Nanobody design against a molybdopterin-guanine dinucleotide biosynthesis protein A like protein

The bacterial target: MLKDITSVQPLENYQLHLKFEDNQEGVVDISQLIEFTGIFAPLQDLTYFNQVKLNPEWGTIYWENGADLDPDVLYCIVTNQIISTYEKASFR

The starting nanobody, numbered sequentially along the chain: QVQLQESGGGLVQAGGSLRLSCAASGRTFSIILMGWFRQAPGTEREFVAAILAKAGTTYYADSVKGRFTISIDKAKNTVYLQMNSLKPEDTAVYYCAAGGSAGRGRLFSYWGQGTQVTVSS

The predicted pose of the binder on its target:
Amino acid sequence: MLKDITSVQPLENYQLHLKFEDNQEGVVDISQLIEFTGIFAPLQDLTYFNQVKLNPEWGTIYWENGADLDPDVLYCIVTNQIISTYEKASFR
Amino acid sequence: QVQLQESGGGLVQAGGSLRLSCAASGRTFSIILMGWFRQAPGTEREFVAAILAKAGTTYYADSVKGRFTISIDKAKNTVYLQMNSLKPEDTAVYYCAAGGSAGRGRLFSYWGQGTQVTVSS
């Protein structure tokens, strides 16, 4: 079952505080997940990184240039759950 | 855009070891997550292990914890599965998988061709 992101708050460095529709929440260091290349290259600039947005219709986060991250990966990190729980949900 | 090539499968006696490799090529900067799945005849595909490509955080199915180790060589874009203390129930085709970026509607978007592992008693 997918869990929508309901809130995103940029913190210091490349950290984001995320809240999900089931009220789970936590901090993720995005610099530990991505390389700052390709579509992610502008995110290395913290001023740009901090402009992250929430898409409430899809429950995802994104940046103006179209970069985005899989909310199921973010949820697994925040909740320390086994990734296999979310493989079935990716087929919706 | 991303191609995965597995190697290292084979026939081994129970209690033995094998090491699987999966080399990724193409647009590998988009890979956040790599992992292994397996499928025995007549069963559904089963999660085995996964690793976050940059952070190195690992995840394991309960059936393989303590026996299997996933690791990554980022310079080679290659993930490994070290399989120790193999049992006949580990017999399956092992698939490498990759993904984790949004916008595709699934966690693992890229799959290898599979490599057979057969554990005899």

Every structure and outcome here is computed by a model, and none comes from an assay.

1. Problem: In the binder's CDR3, Ala102 grazes target Asp68 and Asp70, and Leu107 rests against target Asp72 and Val73. What do A102K and L107K do together? Solution: The modelled interface deteriorates sharply, and the binder cannot be placed reliably. Nearby acids may seem to invite lysine, but losing leucine's nonpolar contact could outweigh any attraction. Neither mutation is isolated, and both are dropped.

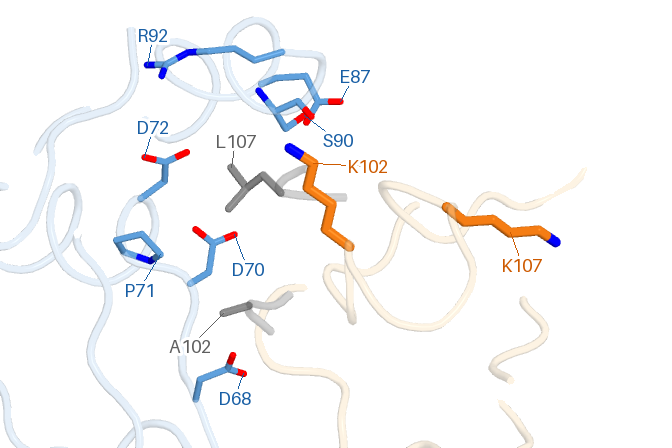
A102K and L107K overlaid on the earlier pose near target Asp68, Asp70 and Asp72, with old side chains gray, new ones orange and target residues blue. Throughout, dashed lines are the polar contacts of just the one model drawn; only those that persist from model to model count as bonds in the text.

2. Problem: At the same two sites, how do A102L and L107R fare? Solution: They rank far lower, with no dependable pose, and are discarded. Both pairs put a positive charge at 107 and more bulk at 102, so either could be responsible.

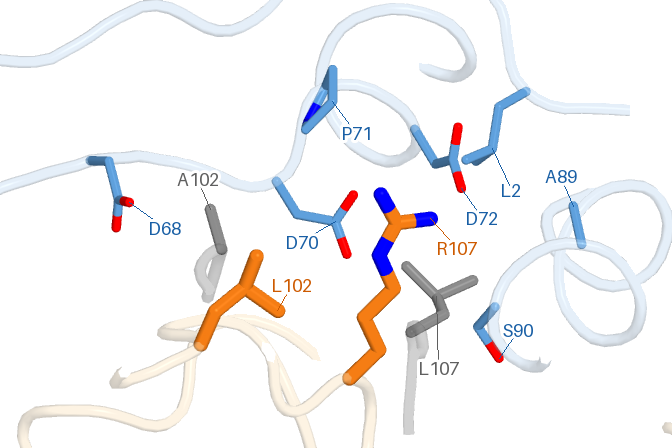
A102L and L107R overlaid on the earlier pose near target Asp68, Asp70 and Asp72.

3. Problem: Binder Ala55, in CDR2, forms a backbone-to-backbone hydrogen bond with target Gln32. What follows from A55G? Solution: The design is predicted to bind worse, and its placement becomes uncertain. Glycine can make the same bond, but its flexibility may loosen the loop. Alanine stays.

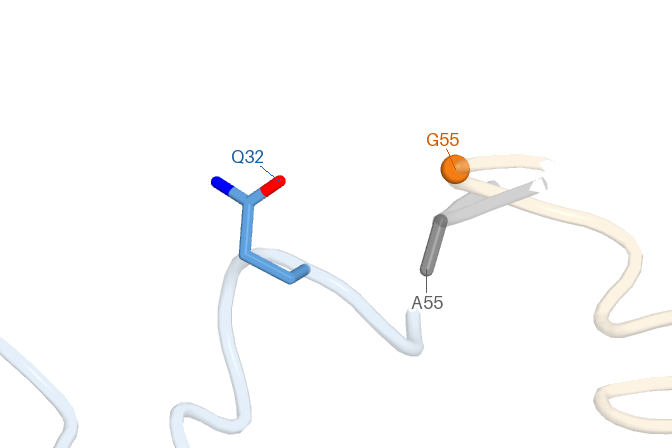
A55G beside target Gln32.

4. Problem: Binder Tyr59, in CDR2, lies against target Ile82 and Ile83, while Gly100 in CDR3 skims target Asp70 and Val73. What about Y59Q with G100L? Solution: The ranking hardly moves, and neither is kept. Gln59 retains both isoleucine contacts and hydrogen-bonds to the backbone of target Gln81 and Ile83, while Leu100 only brushes Asp70. The ring at 59 seems dispensable here.

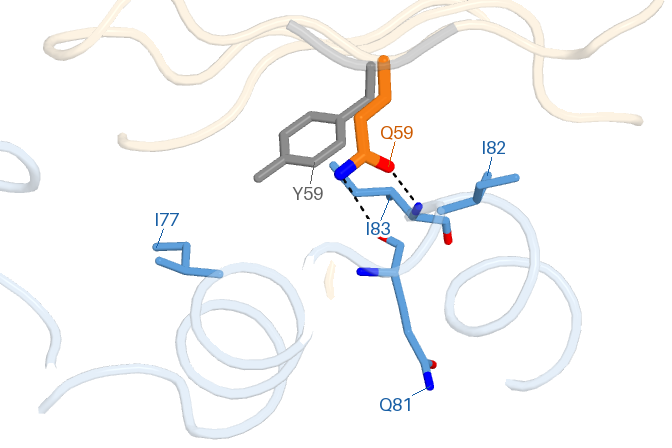
Y59Q near target Gln81, Ile82 and Ile83.

5. Problem: Binder Tyr59 meets those isoleucines, and Ser101 in CDR3 lightly touches target Asp70. What do Y59N and S101P bring? Solution: Predicted binding is about level, so the starting design remains the running best. Asn59 keeps the isoleucine contacts, and Pro101 meets target Phe40 and bonds backbone to backbone with Asp70. Binder Phe29 leaves target Gly38, so gains and losses may cancel.

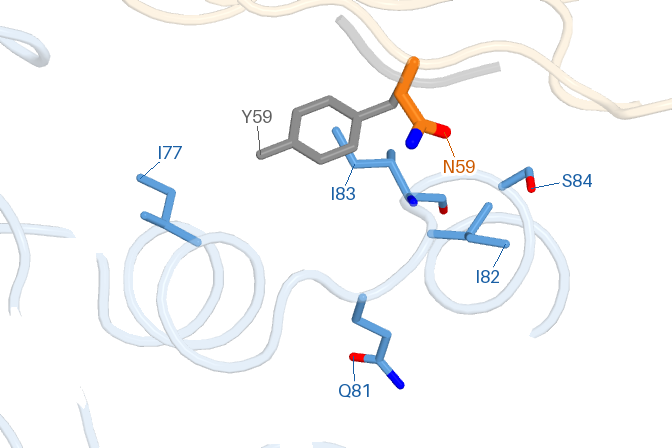
Y59N near target Ile82 and Ile83.

6. Problem: Binder Ala55 holds the backbone of target Gln32. What happens with A55D? Solution: The variant is far less likely to bind, by the model, and is set aside without a trustworthy pose. Taken with glycine, this suggests the site prefers a small, uncharged side chain that still restrains the backbone.

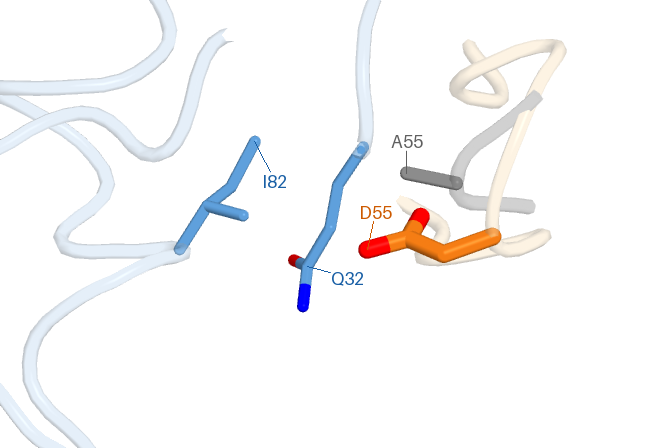
A55D near target Gln32 and Ile82.

7. Problem: Binder Leu52, in CDR2, sits against Ile77 on a target helix. How does L52D fare? Solution: It ranks much lower, with no settled placement, and leucine stays. A carboxylate beside isoleucine would probably give up water and find no polar partner.

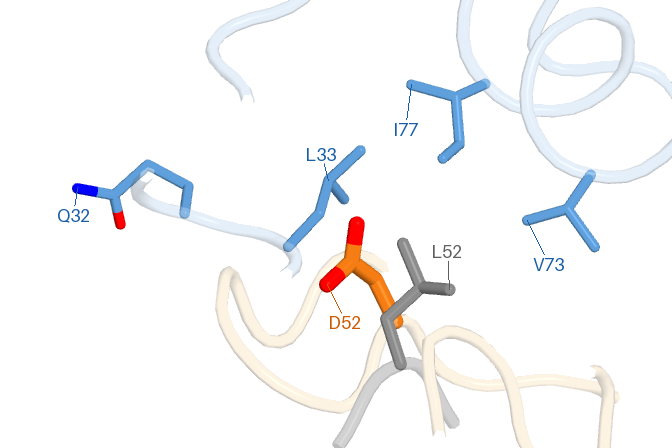
L52D near target Leu33, Val73 and Ile77.

8. Problem: What if the same leucine, against target Ile77, takes the opposite charge through L52R? Solution: This is predicted to diminish binding greatly, leaves the pose unresolved and is rejected. Since both charges do badly, the patch likely needs a nonpolar partner.

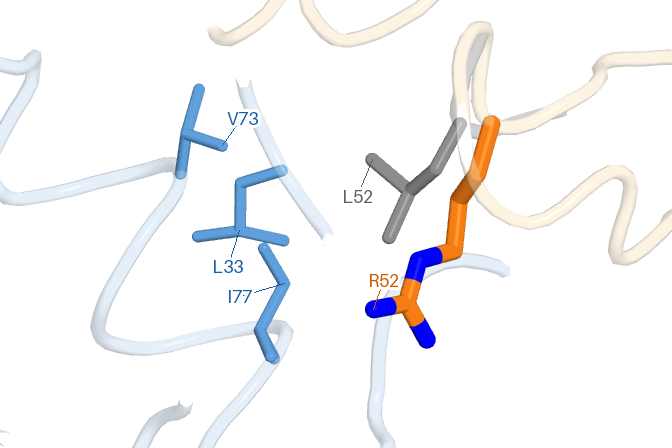
L52R near target Leu33, Val73 and Ile77.

9. Problem: Binder Ala102 only skims target Asp68 and Asp70. What does A102T do alone? Solution: The modelled interface is essentially unchanged, and the mutation is not adopted. Threonine merely grazes Asp68, so a little extra bulk appears tolerated but gains nothing.

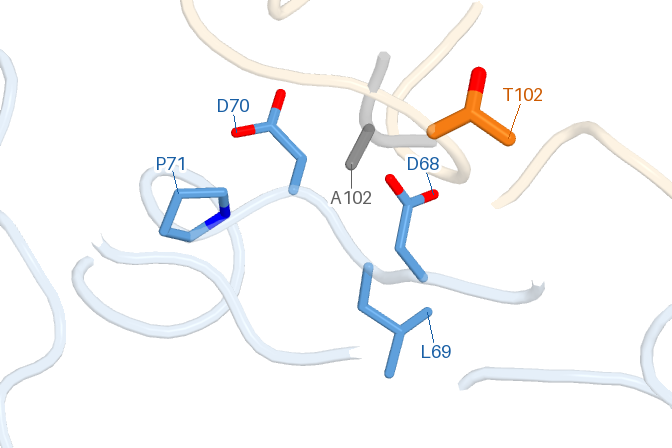
A102T near target Asp68 and Asp70.

10. Problem: Binder Gly105, in CDR3, has no consistent contact with the target. What comes of G105H? Solution: It is predicted to boost binding and becomes the running best. Histidine touches target Leu2, Lys3, Pro71 and Asp72, and hydrogen-bonds to Asp4 and Asp72. The binder's neighbouring backbone gains hydrogen bonds to target Asp68 and Asp70. The benefit may come from seating the loop on this acidic surface as much as from the ring itself.

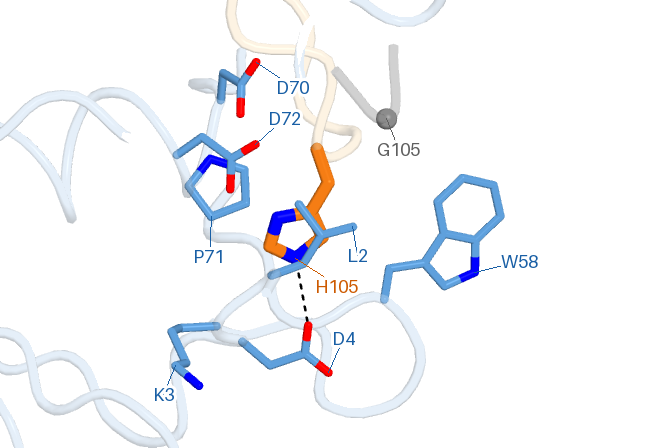
G105H near target Leu2, Asp4 and Asp72, with the old binder overlaid on the new pose.

11. Problem: The backbone of binder Gly103 now hydrogen-bonds to target Asp68. What is the effect of G103F? Solution: The modelled interface deteriorates markedly, so glycine remains. Phe103 hardly reaches Asp68, binder Ala102 loses its backbone bond with target Asp70, and His105 loses its bond to target Asp72. The turn probably needs glycine's small size or backbone freedom.

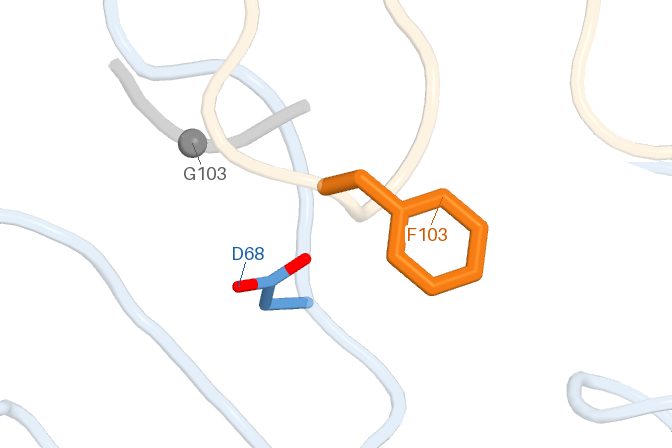
G103F near target Asp68, with the old binder overlaid on the new pose.

12. Problem: Binder Lys54, in CDR2, forms a salt bridge with target Glu35 and hydrogen-bonds to the backbone of Ser31 and Ile34. Binder Tyr59 now lies along target Asn80, Gln81 and Ile82. How do K54F and Y59L fare? Solution: The pair is predicted to bind far worse, yields no reliable pose and is dropped. Phenylalanine cannot replace lysine's polar bonds, a plausible cause, though Y59L may contribute.

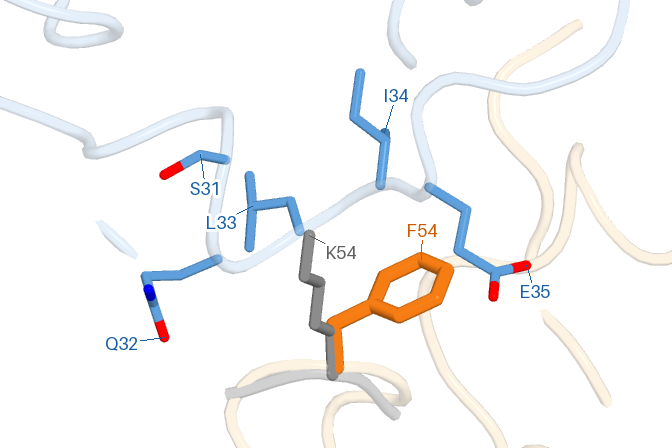
K54F near target Ser31, Ile34 and Glu35.

13. Problem: In the running best, binder Ser101 touches target Phe40. What does S101P do by itself? Solution: The design ranks higher, and proline is carried forward. It keeps the Phe40 contact and makes a backbone bond with target Asp70, while binder Gly100 and Ala102 lose theirs. Binder Arg104 gains a bond to the backbone of target Lys3. Proline plausibly stiffens the loop and suits the aromatic neighbour. In step 5, Y59N or the absence of His105 may have hidden this benefit.

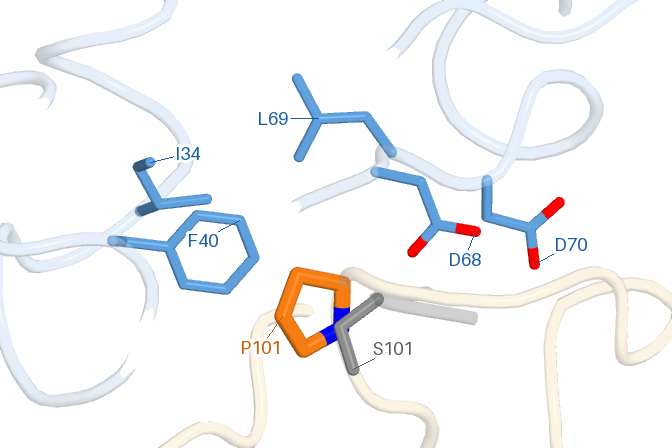
S101P near target Phe40 and Asp70.

14. Problem: Binder Tyr110, in CDR3, makes no lasting target contact. What follows from Y110M? Solution: Predicted binding stays about the same, and tyrosine is retained. Methionine makes no steady contact either, which likely explains the indifference.

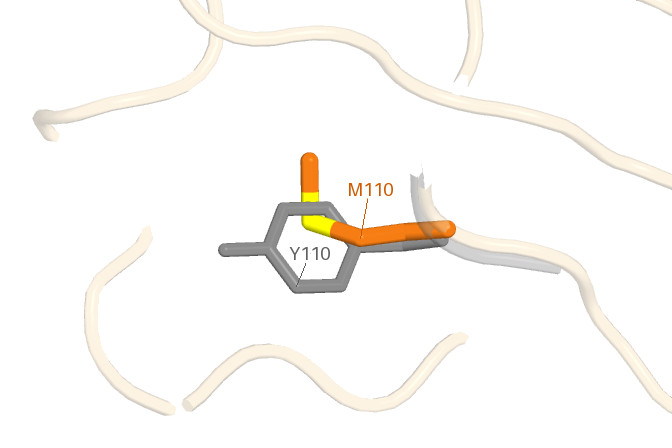
Y110M, with no target residue close enough to draw.

15. Problem: Binder Leu107 now nestles among target Asp72, Val73, Cys76, Ile82 and Tyr86, with its backbone bonded to Tyr86. Binder Tyr59 still lines target Asn80 to Ile82. What do Y59F and L107R do? Solution: The variant is much less likely to bind, by the model, and is discarded with its placement uncertain. Charge in a largely nonpolar pocket is the likelier culprit, although the lost hydroxyl at 59 is not tested separately.

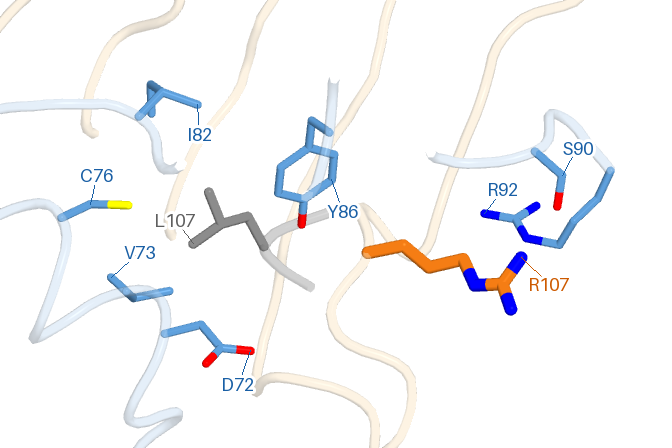
L107R overlaid on the earlier pose near target Asp72, Val73, Cys76 and Tyr86.

16. Problem: With binder Leu107 in that same pocket, how does the uncharged L107Y fare? Solution: It ranks far lower, with no convincing pose, so leucine stays. This isolates position 107 and suggests that size and shape matter, since tyrosine, lysine and arginine are all longer and more polar than leucine.

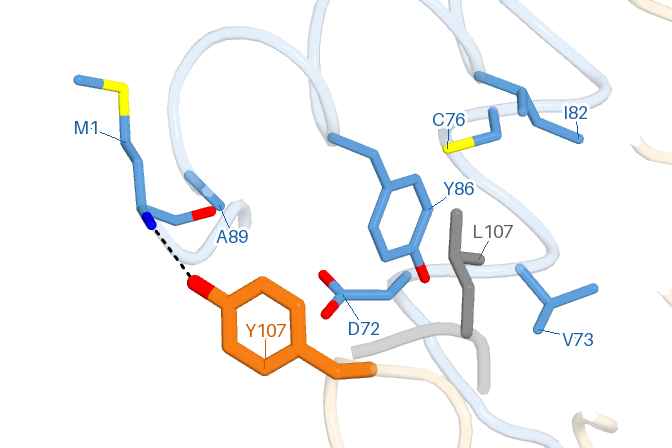
L107Y near target Val73, Cys76, Ile82 and Tyr86.

17. Problem: Binder Ile32, in CDR1, touches target Leu33, Ile34 and Val73. Binder His105 now holds the target only by a backbone hydrogen bond to Asp70. What results from I32V with H105G? Solution: The modelled interface improves, and both are kept. Val32 touches only target Leu33, Gly105 bonds through its backbone to target Asp72, and binder Arg104 gains a bond to the backbone of target Trp58. With Pro101 present, histidine's ring may have become unnecessary, but neither mutation can be credited alone.

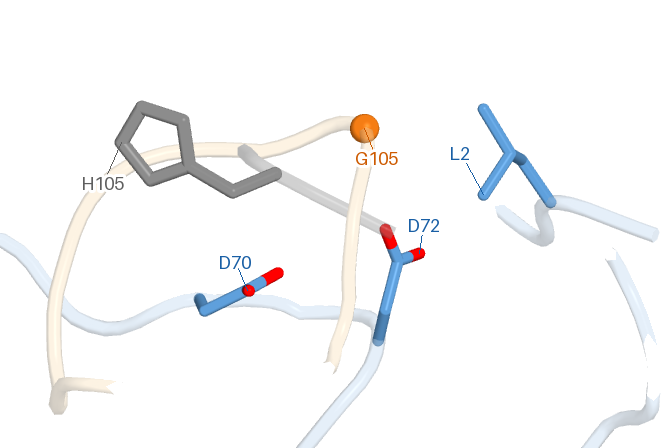
H105G near target Leu2, Asp70 and Asp72.

The design from step 17 is the best overall. It differs from the start only by I32V and S101P, yet is predicted to bind far better, with moderate confidence in the modelled interface.

Its sequence: QVQLQESGGGLVQAGGSLRLSCAASGRTFSIVLMGWFRQAPGTEREFVAAILAKAGTTYYADSVKGRFTISIDKAKNTVYLQMNSLKPEDTAVYYCAAGGPAGRGRLFSYWGQGTQVTVSS

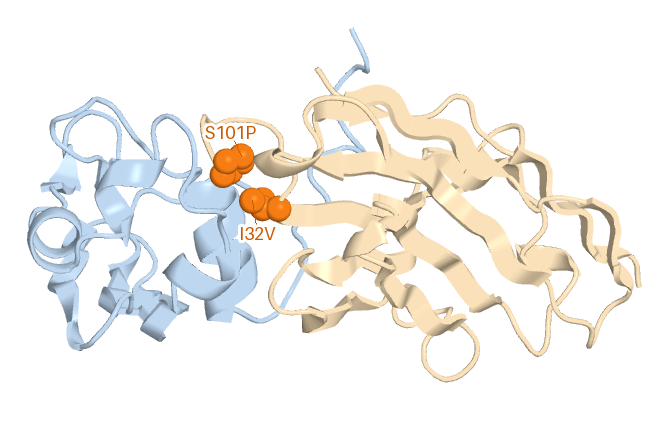
The final complex, with the target pale blue, the binder pale orange and side chains that differ from the start as orange spheres.

What does this target want? The predictions favor leucine-sized nonpolar side chains at binder 52, against target Ile77, and at binder 107, against target Val73 and Cys76. In CDR2 they favor Ala55 beside target Gln32 and probably Lys54 at target Glu35. In CDR3 they favor Pro101 against target Phe40, with glycine at 103 and the loop's backbone bonded to target Asp70 and Asp72. Binder Arg104, never mutated, ends up forming salt bridges with target Asp4 and Asp72.

Binder positions 59, 102 and 110 tolerate some change, and the preference at 105 seems to depend on the rest of the design. The predictions argue against charge at 52, longer or more polar residues at 107, glycine or aspartate at 55, and a bulky ring at 103.